# Substitutions in a minibinder against nicotinate-nucleotide adenylyltransferase

The target was nicotinate-nucleotide adenylyltransferase from Alteromonadaceae, an enzyme of NAD biosynthesis. The site comprised a largely hydrophobic N-terminal helix and the neighbouring strands and loops.

Target sequence: MSILKILIRKVFNMKVAVFGSAFNPPTKGHADAIESILAHANHYERVVLIPSFCHAFAKNMIDYSHRVAMLNAFVSDLQDDRIHALPVEHLISDGESPVYTYDVLSYLHNTQFSGDQLTFVIGPDNKANWPKFYKAQEIEEKWHVLVVPERQSIRSTMVREALAEGNAATSLITPSVADYINRHNLYA

Starting minibinder, 65 residues: MTDSEKVEEFLLDYADKAEEHPPKLDEKMYKKLKKELREKYGVKFDPFLEMPFNMAFELIVRFLQ

Backbone model:
């Protein structure tokens, strides 16, 4: 195989980290986790951020369209073209059942990311619970799993609680996310 | 075949043609190849497929200069 063809095949075989969250809202904690992914020794070439669609047990969950808009603002604030918002769960959902991690990874594998090496990202809390994930063993056999440390203790609940109390949350979120929240009076 | 696999195989085949007739990095050739992929192979481009296509086409052009 020629050198040119080897290079072409590499473009279609990238290391892609898949990071799922409600992003309700996206926070500087999410930004730190993404930084850890991109600094990882595996040299991930893409980070795709998958906002959850079904909110079976989430409190103060705002509409998916708002969370997608905030996620786009968040990605823009990070100024790194390796990071992408990829709202696909609504395309997978039947409207009744949760969208499972296995279903998201299968969707990506069977569409635009079929040649890529997919890695599902989990936090420390989910590491202990990982064996309970739907088809966790099959995920590990087909793809990869990365545990990312929580180095910044900044969570969406802190933002929502501060705003509900009438306090500023600007130190916990990125500027364009703060602007969006203010313009739409979210979490008040 | 997925759309990503179709684009990859198309560009691998195109690389052979490009060695004989090296392309320029211009919008017309870019649009021509995407049109062929859409019309002949049924590829639906989205931003995540656009990016590797653009990278691979630029690779071909720069490699052959």
């Amino acid at each position: 195989m020629s050198i040119l063809k080897i290079l072409i095949r590499k473009v279609f075989n990238m290391k892609v980290a898949v990071f799922g969250s409600a992003f309700n809202p996206p926070t500087k904690g999410h930004a730190d986790a993404i930084e850890s992914i991109l600094a990882h020794a595996n040299h991930y070439e893409r980070v795709v951020l998958i906002p959850s669609f079904c909110h079976a047990f989430a409190k103060n969950m705002i509409d998916y369209s708002h969370r997608v808009a905030m996620l786009n603002a968040f990605v823009s604030d990070l100024q790194d073209d390796r990071i992408h918002a990829l709202p696909v769960e609504h395309l997978i959902s039947d409207g009744e059942s949760p969208v499972y991690t296995y279903d998201v990874l299968s969707y990506l594998h069977n569409t635009q990311f079929s040649g890529d090496q997919l890695t599902f990202v989990i936090g420390p809390d989910n590491k202990a619970n990982w064996p309970k994930f739907y088809k966790a063993q099959e995920i590990e056999e087909k793809w990869h799993v990365l545990v990312v440390p929580e180095r910044q203790s900044i969570r969406s609940t802190m933002v929502r609680e501060a705003l509900a109390e009438g306090n500023a949350a600007t130190s916990l979120i990125t500027p364009s996310v703060a602007d969006y929240i203010n313009r739409h009076n979210l979490y008040a | 075949m997925t759309d990503s696999e179709k684009v990859e195989e198309f560009l691998l085949d195109y690389a052979d043609k490009a060695e004989e007739h090296p392309p320029k990095l211009d919008e017309k050739m870019y649009k021509k190849l995407k049109k062929e992929l859409r019309e002949k192979y049924g590829v639906k481009f989205d931003p995540f497929l656009e990016m590797p296509f653009n990278m691979a086409f630029e690779l071909i052009v720069r490699f052959l200069q």

All structures and binding outcomes were computed, and none was measured. At each step, a script made substitutions in the parent sequence, meaning the best design up to that point.

## 1. p.Glu8Thr, p.Phe48His and p.Leu59Val

Binder Glu8 formed a salt bridge with target Arg9 and touched Phe12. Binder Phe48 lay against target His84, Leu86 and Phe113, and binder Leu59 against target Leu7. Together, the substitutions reduced predicted target engagement, and the parent sequence was retained.

Thr8 and Val59 kept the nonpolar contacts, and binder Ala56 reached target Val11 and Phe12, but the salt bridge disappeared and His48 had no stable partner. Lost phenyl packing was a plausible cause, although it was not isolated here.

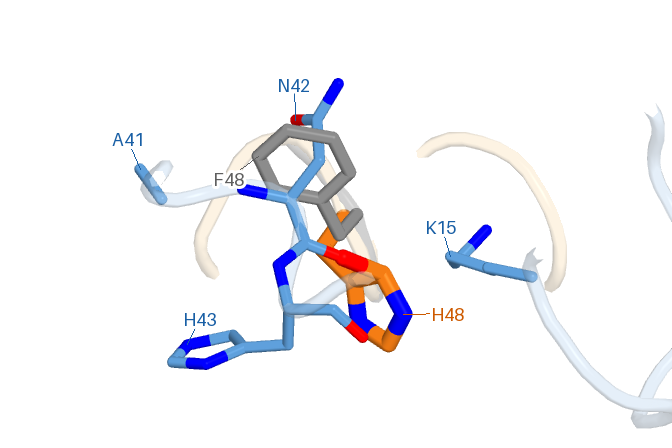
The p.Phe48His site, with the old binder superposed on the new pose, showing the old side chain in gray, the new in orange and target Lys15, Ala41, Asn42 and His43 in blue. Only one of the repeated predictions is pictured each time, with dashes for its possible hydrogen bonds; the text goes by what most predictions agree on, which may be fewer bonds.

## 2. p.Ser4Lys, p.Glu8Lys and p.Met51Tyr

Binder Ser4 grazed target Phe12, Thr111, Gln112 and Ser114. Binder Glu8 contacted target Arg9 and Phe12, while binder Met51 rested on target Arg46 and His84. Predicted affinity improved after these substitutions, and all three were carried forward.

Lys4 met target Phe12 and formed a salt bridge with Asp116, while Tyr51 lay against target Met14 and Arg46. Lys8 still touched target Phe12 but could not pair with Arg9. The new ion pair or the aromatic packing may have outweighed that loss.

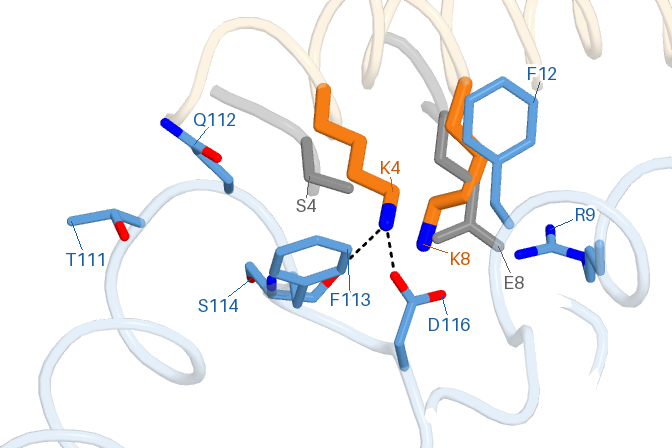
The p.Ser4Lys and p.Glu8Lys sites, with target residues including Arg9, Phe12, Ser114 and Asp116.

## 3. p.Phe48Trp

Binder Phe48 sat among target His84, Leu86, Gln112 and Phe113. The substitution was predicted to make the binder neither more nor less potent, and it was not adopted.

Trp48 kept these neighbours and added target Arg46 and Val48. The patch apparently accommodated a larger ring without rewarding it.

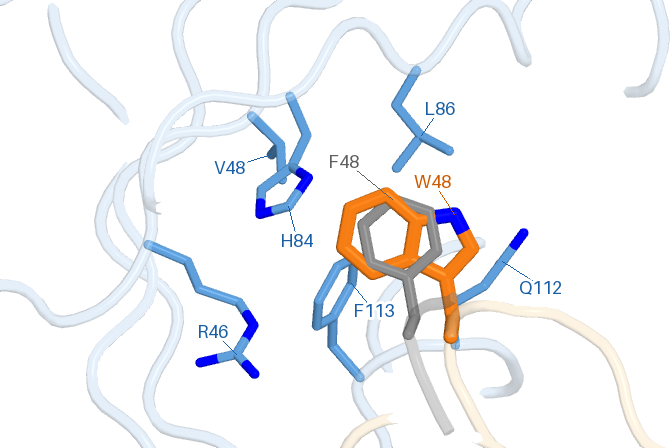
The p.Phe48Trp site, with target Arg46, Val48, His84, Leu86, Gln112 and Phe113.

## 4. p.Glu5Lys and p.Ile60Lys

Binder Glu5 only brushed target Ser114, whereas binder Ile60 packed against target Leu4 and Ile8. The predicted outcome was a large loss of affinity, and both substitutions were discarded.

The variant could not be placed reliably on the target. A charge facing the hydrophobic helix at binder position 60 was the likelier cause, although Lys5 may have contributed.

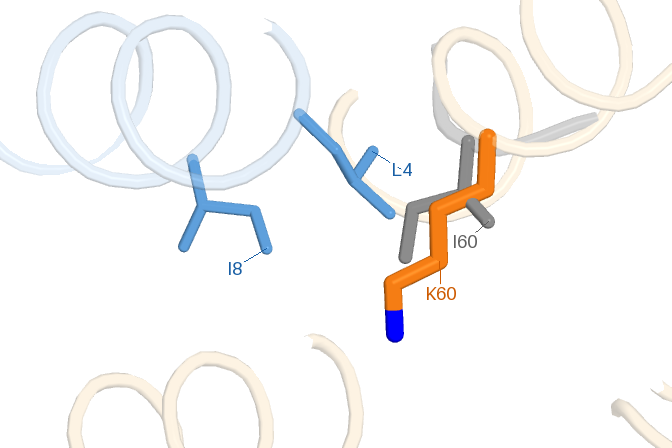
The p.Ile60Lys site, with target Leu4 and Ile8.

## 5. p.Phe48Tyr, p.Tyr51Phe and p.Ala56Phe

Binder Phe48 occupied the patch around target His84, binder Tyr51 touched target Met14 and Arg46, and binder Ala56 touched target Ile8. Modelled engagement fell far below that of the parent sequence, which was retained.

Tyr48 and Phe51 preserved their predecessors' contacts, and Phe56 reached target Leu4 and Ile8. Binder Ile60 and Phe63 lost target Ile8 and Leu4, respectively, while binder Leu11 gained Ile8 and binder Glu19 hydrogen-bonded to target Ser2. This rearrangement suggested crowding by Phe56, without excluding the other substitutions.

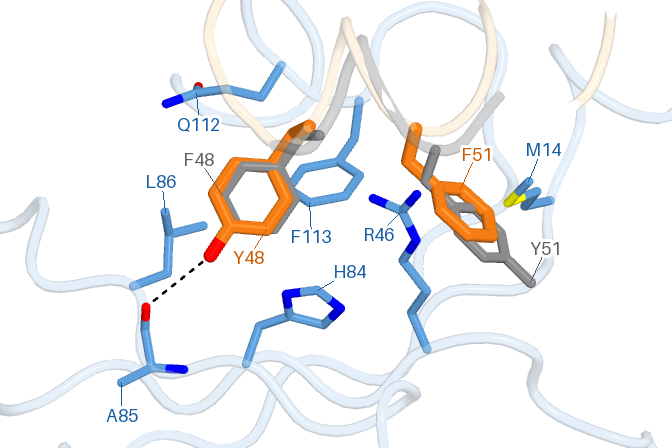
The p.Phe48Tyr and p.Tyr51Phe sites, with target residues including Met14, Arg46, His84 and Phe113.

## 6. p.Ala56Tyr

The methyl group of binder Ala56 lay against target Ile8. Computed affinity was greatly reduced after the substitution, which was rejected.

No dependable binding arrangement emerged. With position 56 changed alone, the result supported the inference that an aromatic ring did not fit between the closely apposed binder and target helices.

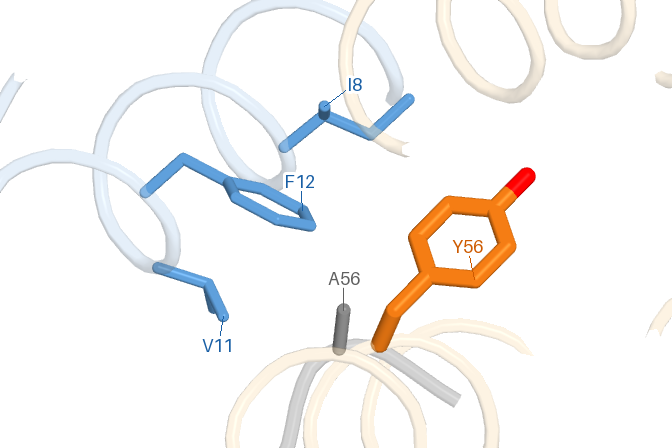
The p.Ala56Tyr site, with target Ile8, Val11 and Phe12.

## 7. p.Ala15Ile

Binder Ala15, in the first helix, touched target Leu4. The substitution left predicted binding potency about the same and was not kept.

Ile15 contacted target Leu4, Lys5 and Ile8, and binder Ala56 and Leu59 gained target Phe12 and Ile8, respectively. This position seemed to have spare room, but filling it brought no evident benefit.

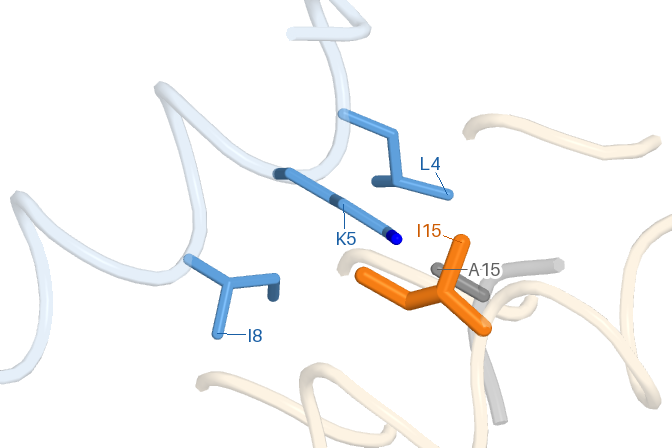
The p.Ala15Ile site, with target Leu4, Lys5 and Ile8.

## 8. p.Pro52Asn

Binder Pro52, in the third helix, rested on target Phe12. The prediction was a gain of affinity, and Asn52 entered the parent sequence.

Asn52 retained that contact and hydrogen-bonded to target Arg46, while binder Ala56 gained target Val11. The new polar contact probably helped, and removing proline may also have eased strain in the helix.

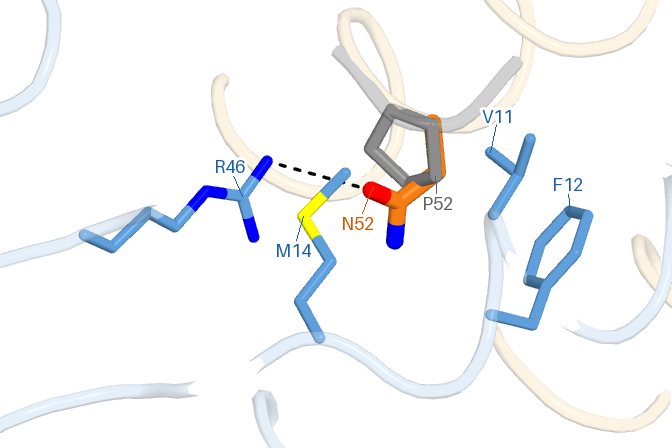
The p.Pro52Asn site, with target Val11, Phe12, Met14 and Arg46.

## 9. p.Ala56Pro

Binder Ala56 now lay against target Val11 and Phe12. The substitution sharply reduced predicted engagement, so alanine was retained.

The modelled complex was too uncertain to assign contacts. Proline lacks a backbone amide hydrogen and probably distorted the helix, suggesting that this position needed helix compatibility as well as small size.

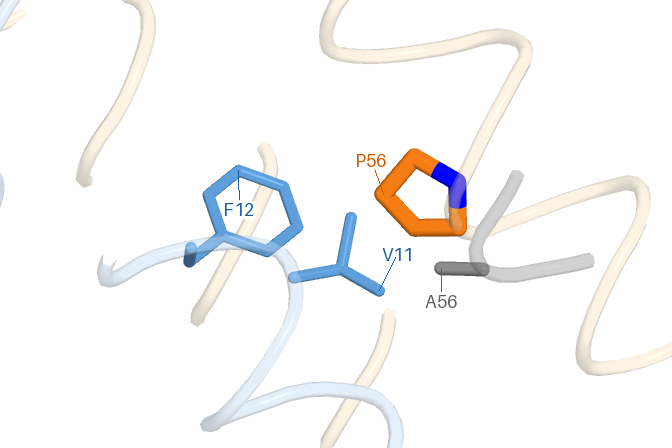
The p.Ala56Pro site, with target Val11 and Phe12.

## 10. p.Phe48Glu

Binder Phe48 contacted target Arg46, His84, Leu86, Gln112 and Phe113, with a backbone hydrogen bond to Arg46. Expected affinity was much lower after the substitution, which was discarded.

Glu48 made no persistent contact. Binder Lys4 moved from target Ser114 and Asp116 to Asn13 and Glu45, and binder Glu5 replaced Tyr51 against target Met14. Exchanging the ring for a carboxylate apparently removed an anchor and let the binder shift.

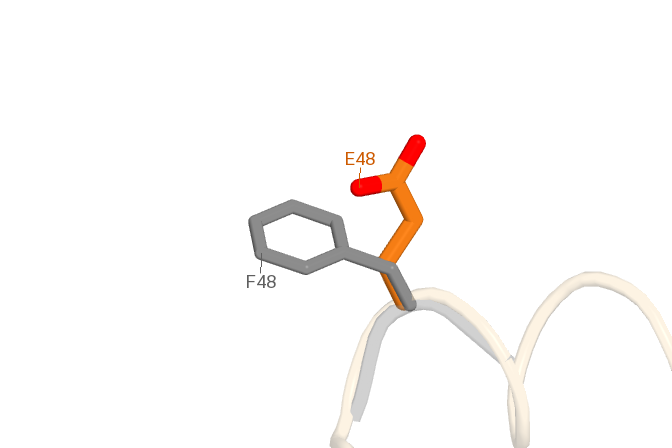
The p.Phe48Glu site, with the old binder superposed on the new pose and no target residue near enough to draw.

## 11. p.Phe63Trp

Binder Phe63 covered target Ile3, Leu4 and Leu7. The substitution rendered the binder neither stronger nor weaker in the predictions, and the parent sequence stood.

Trp63 covered the same residues, while binder Leu64 lost target Leu4. This end of the helix appeared to accept either ring.

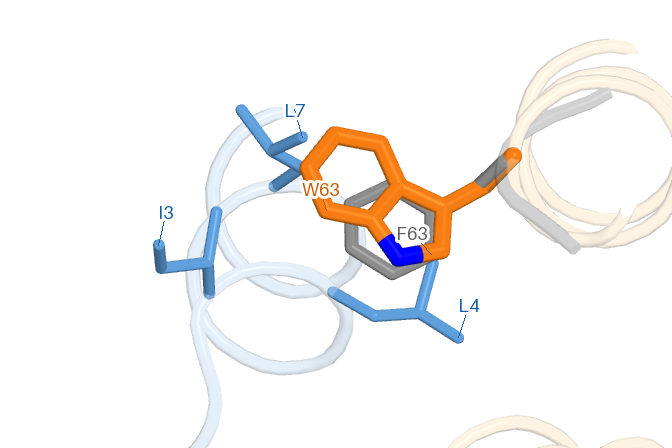
The p.Phe63Trp site, with target Ile3, Leu4 and Leu7.

## 12. p.Pro47Glu

Binder Pro47, at the start of the third helix, had no consistent target partner. A gain of affinity was predicted, and Glu47 was carried forward.

Glu47 hydrogen-bonded to target His84. Elsewhere, binder Asp16 gained packing against target Lys5, and binder Ala56 lost target Val11. The new bond plausibly reinforced the patch occupied by binder Phe48.

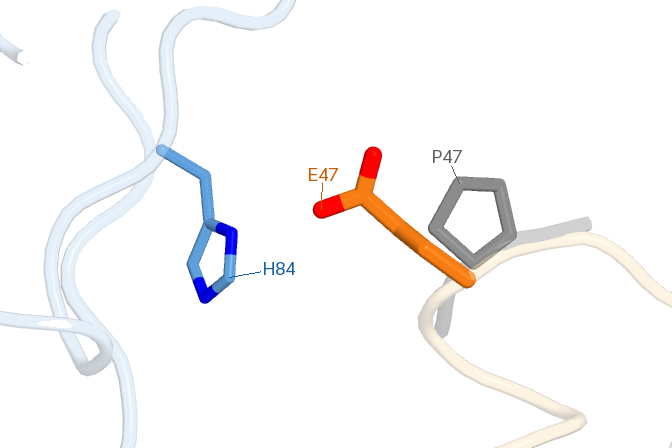
The p.Pro47Glu site, with target His84.

## 13. p.Val61Ala

Binder Val61 made no lasting contact with the target. Predicted engagement was comparable to that of the parent sequence, which was kept.

Ala61 also stayed clear of the target, so the trimmed side chain had probably contributed little to the interface.

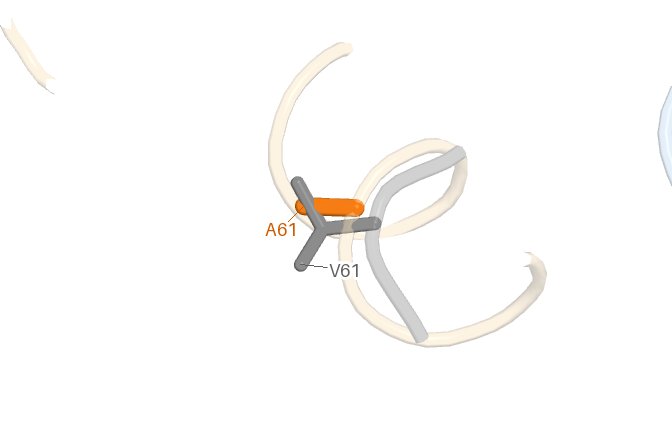
The p.Val61Ala site, with no target residue close enough to show.

## 14. p.Glu20Lys

Binder Glu20, in the first helix, lacked a regular target partner. Computed affinity was essentially unchanged after the charge reversal, which was not adopted.

Lys20 found no partner either, consistent with a position outside the interface.

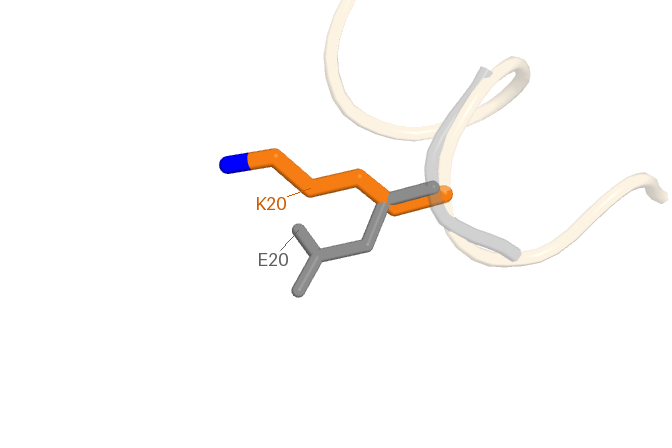
The p.Glu20Lys site, with no target residue within drawing range.

## 15. p.Tyr14Phe

Binder Tyr14 had no sustained target contact. The substitution left the binder about equally potent in the model, and tyrosine was retained.

Phe14 likewise remained off the target, suggesting that the hydroxyl group played little part in recognition.

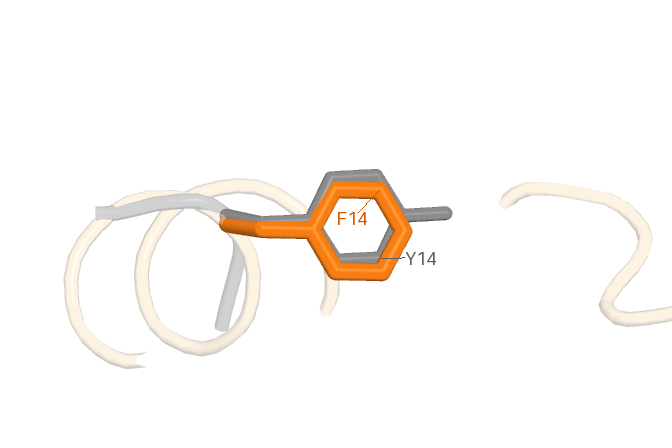
The p.Tyr14Phe site, with no target residue near enough to include.

## 16. p.Glu19Lys and p.Glu58Arg

Binder Glu19 leaned on target Leu4, and binder Glu58 had no stable target contact. The predicted outcome was a gain of affinity, and both substitutions joined the parent sequence.

Lys19 only grazed target Ser2 and Arg58 had no regular partner, so local contacts did not explain the gain. Elsewhere, binder Lys4 hydrogen-bonded to the backbone of target Phe12, and the hydrogen bonds from binder Phe48 and Asn52 to target Arg46 reappeared. Binder Asp16 and Ile60 lost packing against target Lys5 and Leu4, respectively.

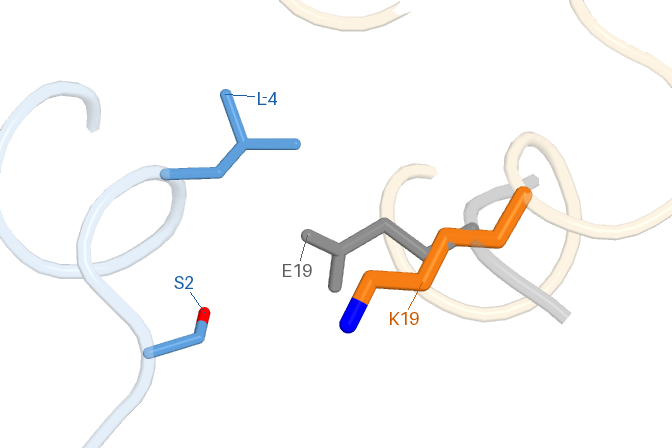
The p.Glu19Lys site, with target Ser2 and Leu4.

## 17. p.Asp46Asn

Binder Asp46, in the loop before the third helix, hydrogen-bonded to target Gln112. The substitution reduced modelled engagement and was rejected.

Asn46 made only glancing contact with target Gln112. Despite its similar shape, the neutral amide was probably a poorer hydrogen-bond acceptor than the carboxylate.

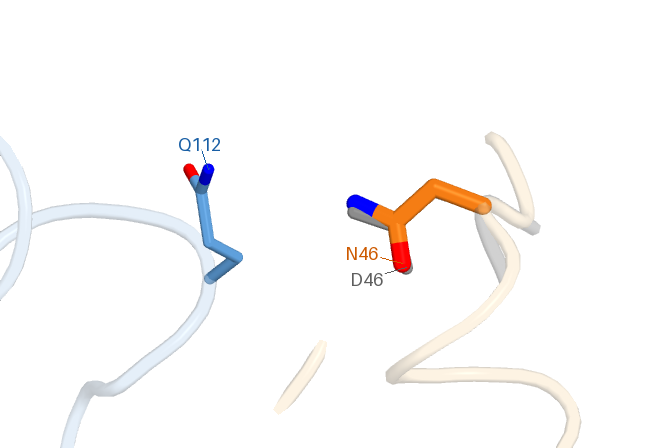
The p.Asp46Asn site, with target Gln112.

## 18. p.Glu47Gly and p.Leu49His

Binder Glu47 hydrogen-bonded to target His84, and binder Leu49 lightly touched target Phe12. Predicted affinity dropped steeply after these substitutions, and neither was kept.

Neither new residue held a stable contact. Binder Thr2, Lys4 and Asp46 also lost hydrogen bonds to target Ser114, Phe12 and Gln112, respectively, although binder Glu5 gained one to Ser114 and binder Tyr51 met target Arg46. Glycine may have loosened the start of the helix as well as removing the bond to His84, but its effect was not separated from that of His49.

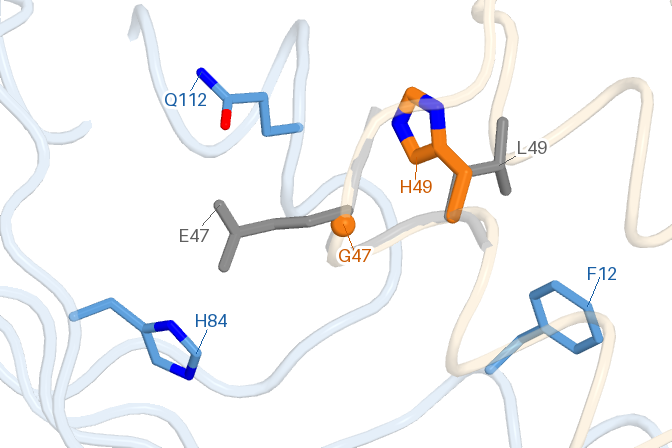
The p.Glu47Gly and p.Leu49His sites, with target Phe12, His84 and Gln112.

## Final design

The best design arose in step 16 and carried p.Ser4Lys, p.Glu8Lys, p.Glu19Lys, p.Pro47Glu, p.Met51Tyr, p.Pro52Asn and p.Glu58Arg. It was predicted to bind far better than the starting design, with a confidently modelled interface.

Final sequence: MTDKEKVKEFLLDYADKAKEHPPKLDEKMYKKLKKELREKYGVKFDEFLEYNFNMAFRLIVRFLQ

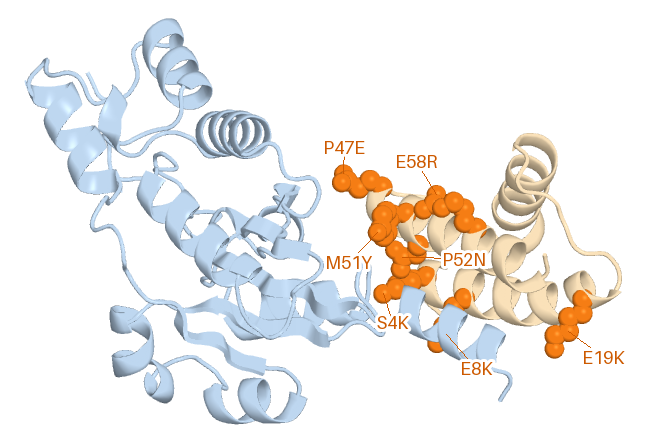
The whole final complex, with the target in pale blue, the binder in pale orange and side chains that differ from the start as orange spheres.

## What the predictions favored

The predictions favored a nonpolar surface around the target's N-terminal helix. Binder Val7, Leu11 and Ala56 surrounded target Phe12, while binder Leu12, Ala15, Met55, Leu59, Ile60, Phe63 and Leu64 covered target Ile3, Leu4, Leu7, Ile8 and Val11. A hydrophobic aromatic residue at binder position 48, Phe or Trp, appeared to anchor the adjacent patch of target His84, Leu86 and Phe113.

Around this core, the favored polar pairs were binder Asp46 with target Gln112, binder Glu47 with target His84, and binder Asn52 with target Arg46. Binder Lys4, beside target Asp116, and binder Tyr51, on target Met14, were favored only as a group with Lys8, which sat near the like charge of target Arg9. Binder Lys19 and Arg58 were favored as a pair, for unclear reasons.

Larger side chains at binder positions 15, 48 and 63 offered no predicted advantage, nor did the changes at 14, 20 and 61. The predictions argued against an aromatic residue or proline at 56, a carboxylate at 48 and a neutral amide at 46. On the weaker evidence of combined substitutions, they also argued against lysine at 60, histidine at 48, and glycine at 47 together with histidine at 49.